How a nanobody meets the helices of a YciI-like protein

What should a binder offer to a phenylalanine that sits on a protein's surface, where water would normally be? That exposed aromatic ring is the most distinctive feature of the site studied here. It lies on a helix, among alanines, a methionine and several polar side chains. The target is a YciI-like protein from Neobacillus, possibly one domain of a longer protein, and the binder is a nanobody, a small single-domain antibody. Structures and outcomes alike come from computation on modelled interfaces; nothing here has been measured in the laboratory.

Target sequence: MEQLYFLETAIPKKENWLQNMTEEEKAVMAQHFAYVNQLFSEGKIFFSGACTDGAMGIIIYQAESYESAFEMFQNDPLVKSGITNTDLHPFKAGHMQ
Starting nanobody sequence: QVQLVESGGGLVQPGGSLRLSCAASGSIGDITVRGWYRQAPGKQRELVAHIVNSGFTDYADSVKGRFTISRDNAKNTVYLQMNSLKPEDTAVYYCNENDVDYDGDTGYFEIIYTSWGQGTQVTVSS

The predicted pose of the binder on its target:
Amino acid sequence: MEQLYFLETAIPKKENWLQNMTEEEKAVMAQHFAYVNQLFSEGKIFFSGACTDGAMGIIIYQAESYESAFEMFQNDPLVKSGITNTDLHPFKAGHMQ
Amino acid sequence: QVQLVESGGGLVQPGGSLRLSCAASGSIGDITVRGWYRQAPGKQRELVAHIVNSGFTDYADSVKGRFTISRDNAKNTVYLQMNSLKPEDTAVYYCNENDVDYDGDTGYFEIIYTSWGQGTQVTVSS
């Protein structure tokens, strides 16, 4: 089956959020990274990263369908918590080294 | 390195209960995320539940309301209480820990270490 790509975005709701997280928000973020780490080890994540100015974080899923990517998106602790604005979009890579 | 020792799996009838335990030798990060993943034959491994050392929890939708994850800090042990078990809960259950550092100046998180247990079989059938 051909692999497709899907972009998850996570945008903070508050200014300077990364440096001013509550204990609950830190816990959600830690659970998020644990989840992402596992998905990456299973070959389900092509790329992940974050803007160093705090503007957003991204995950690019590798999946066979939108439905499969959406399932991974819905199970992301960050998405479930609602502490950031999250969204999922079909994605096509343009240029890569 | 963190060692994880699992116990509590077994064979149970539908509607029954089991309690899994996962004891750890220690932690090395500011934040520890301990949890359970499960893998049924022919299926992808899936998250069941997480608990952070601060006590915050997260559950897969498929187990919410039936499973409860908890932590005994004195014993450095995490439990998964599984109630109202269904045949679809049949899987090998793996304990997992991610030790995470957080840098308050940058806001960055880093996974320092990841540990897995050997897995324990849970079988739900009549």

Residues are numbered sequentially along each chain as shown. The phenylalanine is the target's Phe33. In the starting model, the binder's Phe109 and Ile111, both in the CDR3 loop, pack against it. CDR1 and CDR2 cover the neighboring helix surface around the target's Ala27, Ala30 and Gln31. Each mutant below is compared with the reference, meaning the best design so far, which at first is the starting nanobody.

What happens when a small greasy side chain in CDR2 becomes a small polar one, as in V52T? The mutant is predicted to bind better, and it becomes the reference. Val52 packs on the target's Ala27 and Gln31, and Thr52 does the same. The two side chains are close in size, so the likely benefit is threonine's hydroxyl, which suits a surface that is partly polar. The binder's Ile31 also gains packing on the target's Lys26, while Gln44 loses its packing on Lys44.

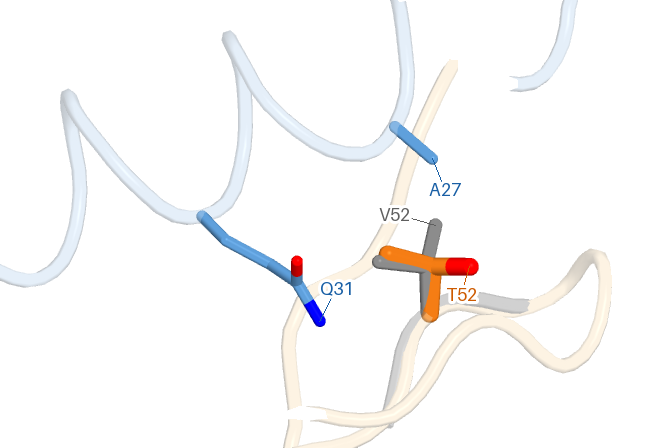
In this close-up of V52T, the old side chain is gray, the new one orange, and the target's Ala27 and Gln31 blue. Throughout, dashed lines are the polar contacts of just the one model drawn; a bond that most other predictions lack is treated as absent in the text.

Two positions along the same loop, what does a large aromatic do in place of a small serine, as in S54Y? This mutant comes out far behind in the prediction, and the reference stands. Ser54 only grazes the target's Ala27. Tyr54, despite its greater reach, finds no steady contact with the target at all. Probably the bulky ring has no place to settle here.

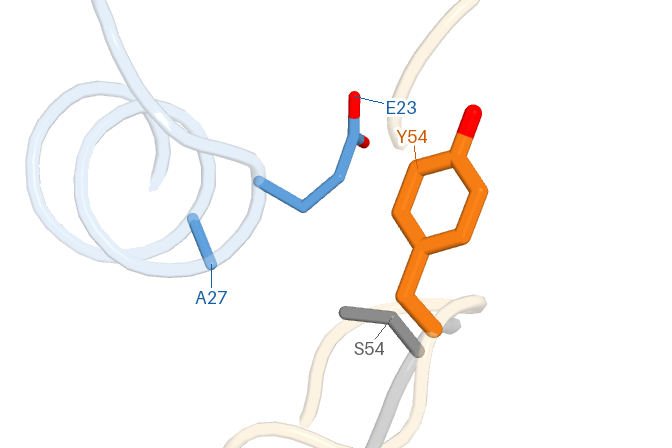
Close-up of S54Y, with the target's Glu23 and Ala27.

Is a hydroxyl useful at the tip of CDR2's own aromatic residue, as in F56Y? The replacement is computed to be neutral, about level with the reference, and is not kept. Phe56 packs on the target's Glu24 and Ala27, and its backbone hydrogen-bonds to Gln31. Tyr56 keeps all of this. The added hydroxyl picks up no contact of its own, which probably explains why so little changes.

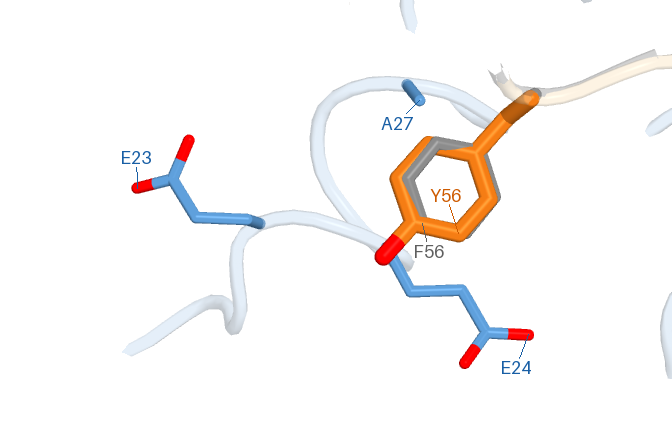
Close-up of F56Y, with the target's Glu23, Glu24 and Ala27.

Now return to the exposed phenylalanine: what if the CDR3 ring beside it also gains a hydroxyl, as in F109Y? The mutant is predicted to bind far worse, so the reference is unchanged. Phe109 packs on the target's Met21, Lys26, Met29 and Phe33. Tyr109 keeps Met29 and Phe33 and reaches Ala30, but it gives up Met21 and Lys26. Nearby, Ile31 loses Lys26 and Tyr108 loses Thr52. The slightly larger side chain may not fit where phenylalanine did.

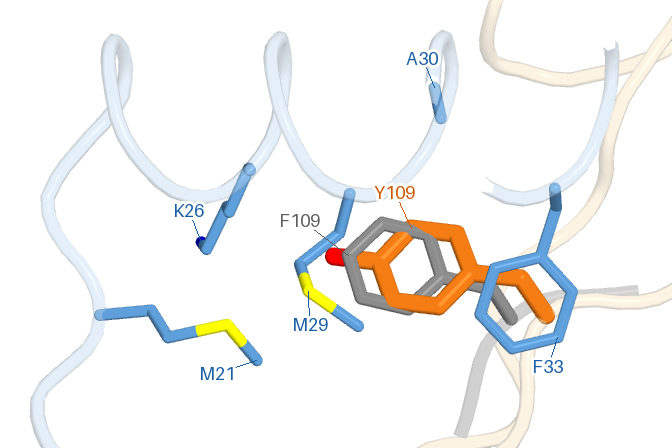
Close-up of F109Y, with the target's Met21, Lys26, Met29, Ala30 and Phe33.

Asparagine and glutamine carry the same amide group, one on a longer arm. Does the length matter in CDR3 at N98Q? The mutant comes out about even in the prediction, and the reference stays. Asn98 packs on the target's Ala34 and hydrogen-bonds to Asn37. Gln98 keeps both contacts, and its side chain adds a hydrogen bond to the backbone of Ala34. The extra bond brings no visible gain; perhaps the longer, more flexible arm costs about as much as it earns.

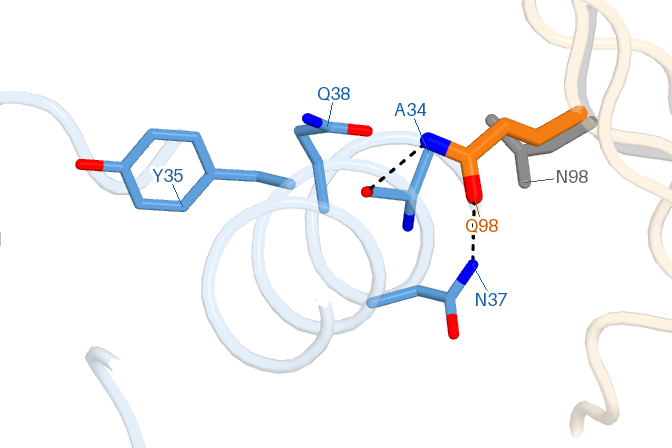
Close-up of N98Q, with the target's Ala34, Tyr35, Asn37 and Gln38.

What if two side chains change together, a charged one in CDR2 and the aromatic one in CDR3, as in D58N+F109Q? The pair is computed to be favorable and becomes the reference. Asp58 packs on the target's Pro77 and forms a salt bridge with Lys80; Asn58 keeps the packing and has a hydrogen bond to Lys80 instead. Gln109 still packs on Met29 and Phe33, adds Ala30, and its side chain hydrogen-bonds to the backbones of Lys26 and Ala30. Those new bonds may help, but the two replacements arrive together, so neither can be given the credit. One contact is lost: the hydrogen bond from Tyr102's side chain to the backbone of Leu18.

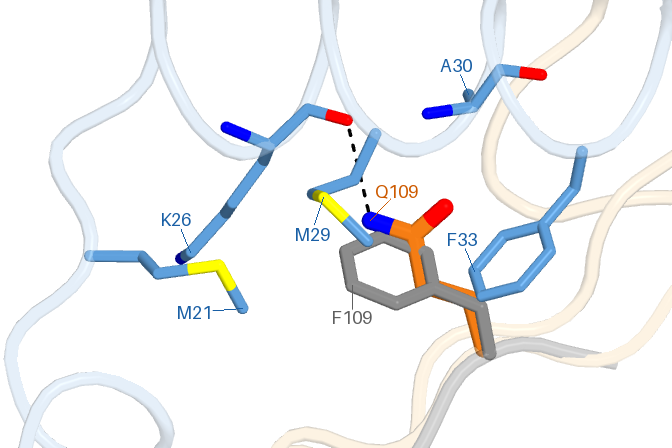
Close-up of F109Q, from the mutant D58N+F109Q, with the target's Met21, Lys26, Met29, Ala30 and Phe33.

That leaves a question about Tyr102 itself, in CDR3: what does its hydroxyl contribute now, if Y102F removes it? The answer is about nothing, since the mutant is predicted to bind as well as the reference, which is retained. Tyr102 packs on the target's Lys26, and so does Phe102. In this reference the hydroxyl has no listed partner on the target, so its removal plausibly costs little.

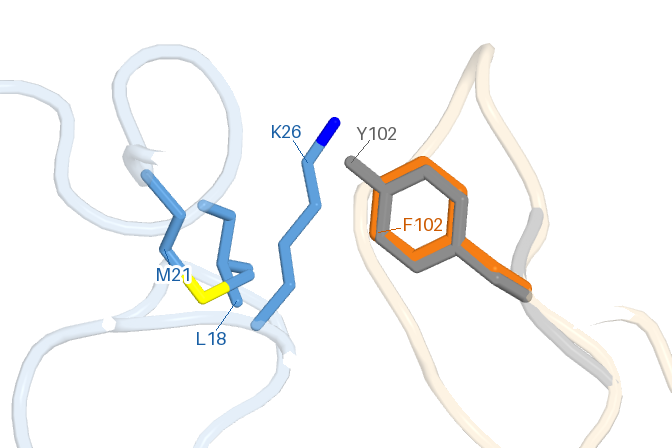
Close-up of Y102F, with the target's Leu18, Met21 and Lys26.

How much does a single extra carbon matter in CDR1, where V33I lengthens a greasy side chain? The mutant comes out far behind in the prediction and is set aside. Yet Val33 and Ile33 list the same packing partners on the target: Ala30, Gln31 and Ala34. The one listed change is elsewhere, where the binder's Lys64 now lies close to the target's Lys80. Two positive charges repel, which may contribute, but the contacts do not really explain so large a drop.

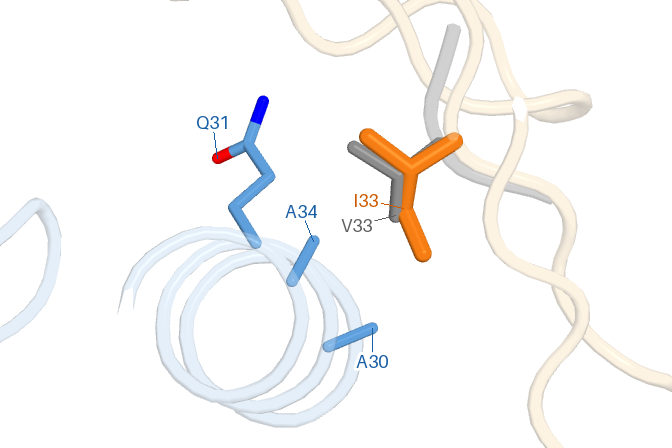
Close-up of V33I, with the target's Ala30, Gln31 and Ala34.

At the start of CDR2, what follows when a histidine gives way to a larger aromatic, as in H50Y? The replacement is computed to be highly unfavorable, and the reference stands. His50 packs on the target's Gln31. For Tyr50 the model settles on no trustworthy arrangement of the two proteins, so there are no new contacts to interpret. The greater size of tyrosine is one possible cause.

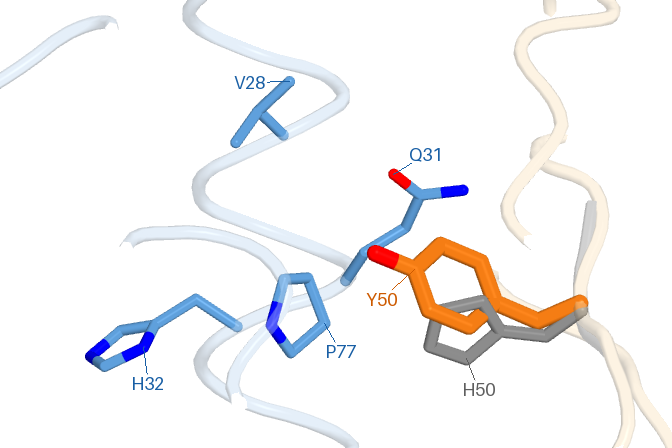
Close-up of H50Y, with the mutant laid onto the earlier design's pose beside the target's Val28, Gln31, His32 and Pro77.

Position 56 has already been tried with a hydroxyl. Does it need an aromatic ring at all, or will the branched, greasy side chain of F56I do? The mutant comes out ahead in the prediction and becomes the reference. Ile56 packs on the target's Glu24 and Ala27 just as Phe56 does, and the backbone hydrogen bond to Gln31 remains. The ring is evidently not required in the model. A more compact side chain may simply fit better, though the unchanged contacts do not show why.

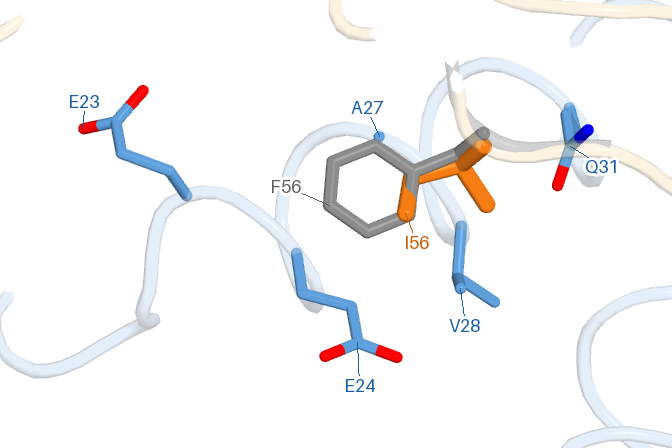
Close-up of F56I, with the target's Glu23, Glu24, Ala27, Val28 and Gln31.

Glycine has no side chain beyond a hydrogen. What happens in CDR3 when G107P puts a compact ring there? The mutant is predicted to bind far worse, and the reference is kept. Gly107 lies near the target's Leu18 and Met21 with hardly any contact. Pro107 does pack on Leu18, but the neighboring Tyr108 loses its own packing on that residue. The added bulk probably displaces a contact that was already there.

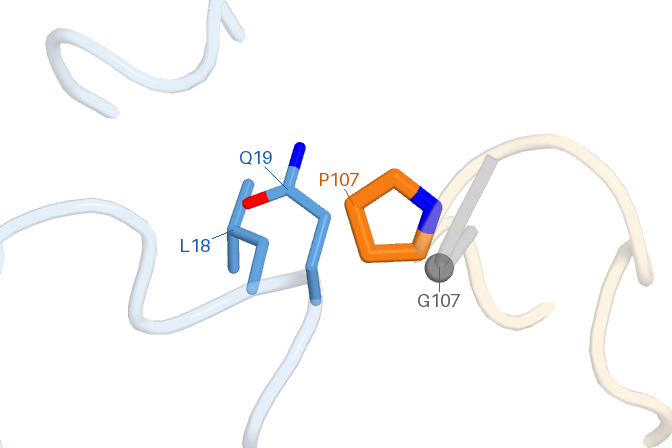
Close-up of G107P, with the target's Leu18 and Gln19.

Would a long, charged side chain fare differently at the same glycine, as in G107R? It too comes out far behind in the prediction, leaving the reference in place. Arg107 packs on the target's Leu18 and Gln19. Meanwhile Tyr108 loses its packing on Leu18 and its side chain's hydrogen bond to the backbone of Thr52. Again, added size at 107 seems to cost more at Tyr108 than it brings.

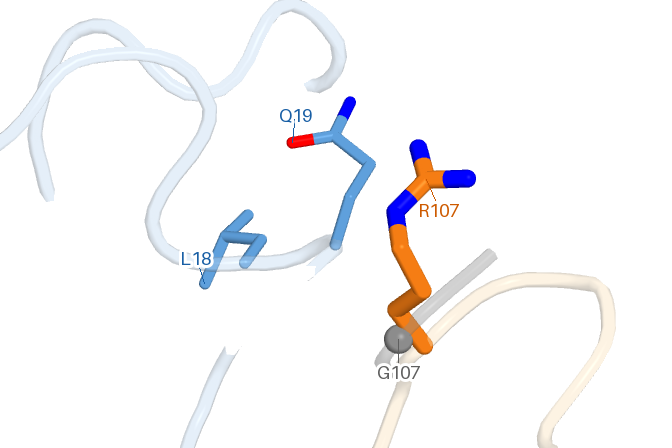
Close-up of G107R, with the target's Leu18 and Gln19.

Back in CDR2, can greasy contact replace a hydrogen bond at the target's Lys80, as in N58F? This mutant is predicted to bind worse, and the reference remains. Asn58 packs on Pro77 and hydrogen-bonds to Lys80. Phe58 packs on both, but its side chain cannot hydrogen-bond, a likely part of the cost. Around it, Tyr59's backbone bond to Lys80 and His50's packing on Gln31 disappear. A new salt bridge between the binder's Asp61 and Lys80 does not make up for this.

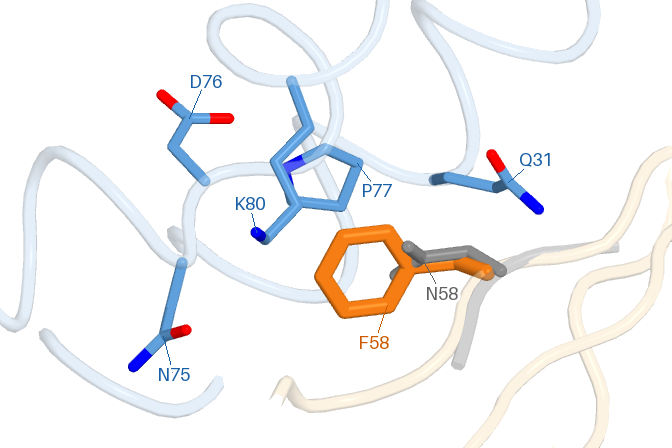
Close-up of N58F, with the target's Gln31, Asn75, Asp76, Pro77 and Lys80.

What if two earlier replacements are undone at once, as in T52V+Q109F? The double mutant is computed to be highly unfavorable, and the reference holds. Val52 packs on Ala27 and Gln31, as Thr52 does. Phe109 regains the target's Met21 and Lys26 but gives up Ala30 and the two side-chain hydrogen bonds to the target's backbone. Losing those bonds may matter, though the pair does not separate the two effects. Elsewhere, Tyr102's bond to the backbone of Leu18 returns and Asp61 pairs with Lys80, while Ile31 loses Lys26 and Tyr108 loses both Leu18 and its bond to Thr52.

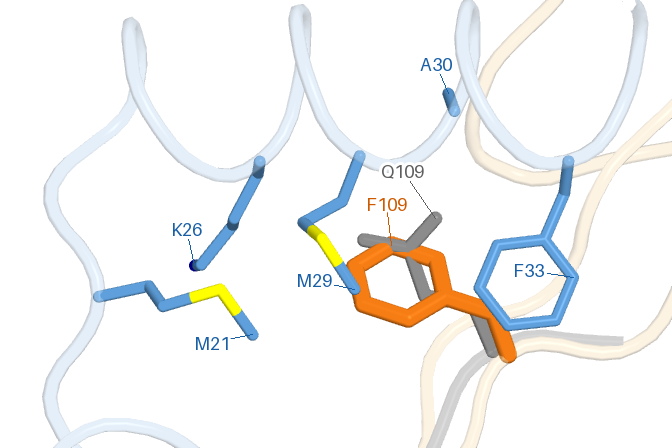
Close-up of Q109F, from the mutant T52V+Q109F, with the target's Met21, Lys26, Met29, Ala30 and Phe33.

Can a purely greasy side chain stand in for the histidine at the start of CDR2, as in H50L? The mutant comes out behind in the prediction and is not carried forward. Leu50 still packs on the target's Gln31, but it brings no polar group to that polar neighbor, which may be part of the loss. The hydrogen bonds from Gln44 to Lys44 and from Asn58 to Lys80 also vanish. Leu47 gains packing on the target's Tyr35, and Asp61 a salt bridge with Lys80.

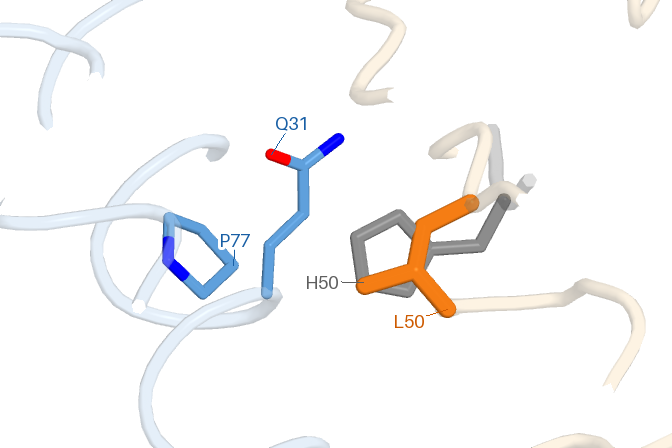
Close-up of H50L, with the target's Gln31 and Pro77.

Does H50Y look any different now that the reference carries Ile56? The replacement is again predicted to be far worse, and the reference is unchanged. His50 packs on Gln31 as before, and Tyr50 once more yields no dependable pose. With no contacts to read, tyrosine's bulk remains only a possible reason.

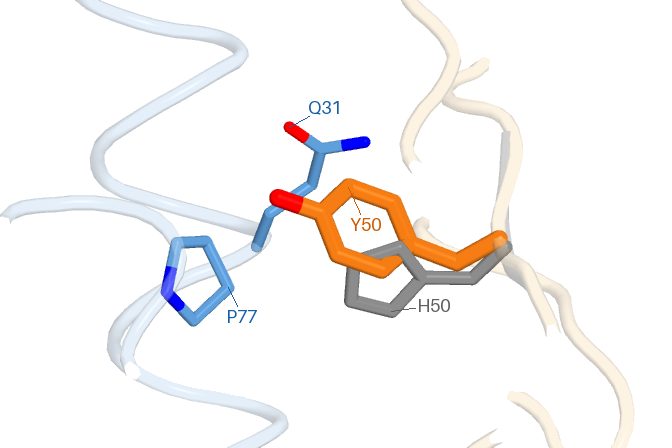
Close-up of H50Y in the later reference, with the mutant laid onto the earlier design's pose beside the target's Gln31 and Pro77.

The best design is therefore the reference carrying V52T, F56I, D58N and F109Q. It is predicted to bind far better than the starting nanobody, and its modelled interface is confident.

Final nanobody sequence: QVQLVESGGGLVQPGGSLRLSCAASGSIGDITVRGWYRQAPGKQRELVAHITNSGITNYADSVKGRFTISRDNAKNTVYLQMNSLKPEDTAVYYCNENDVDYDGDTGYQEIIYTSWGQGTQVTVSS

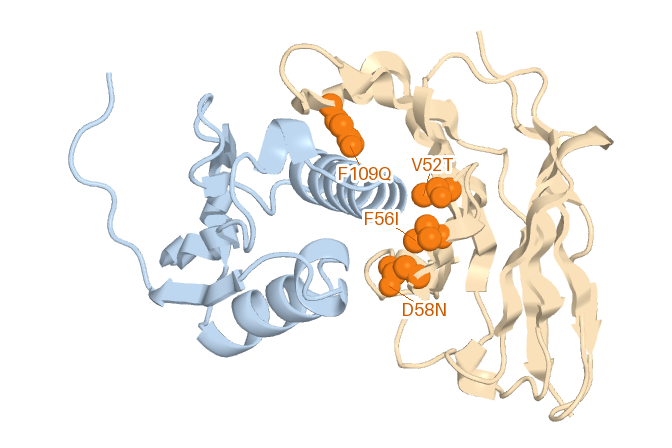
The whole final complex, with the target pale blue, the binder pale orange, and the side chains that differ from the start as orange spheres.

What, then, does this target want from a binder? Around Phe33, the predictions favor Gln109, which combines packing with hydrogen bonds to the helix backbone, although its benefit was never isolated from its partners. Tyrosine there is disfavored. Over Ala27 and Gln31, they favor a small threonine at 52, a compact greasy isoleucine at 56, and the original histidine at 50. Val33 is best left at its present size. Near Pro77 and Lys80, asparagine at 58 is preferred to phenylalanine, but its advantage over aspartate remains untested on its own.

Some positions are tolerant: 98 accepts either amide, and 102 accepts tyrosine or phenylalanine. Others call for restraint: keep glycine at 107, so that Tyr108 can hold its contacts, and avoid a bulky ring at 54. Ile111, Thr114 and Trp116 also touch the target, but no replacement tests them. The broad lesson is that a new contact helps only if the neighboring contacts survive it.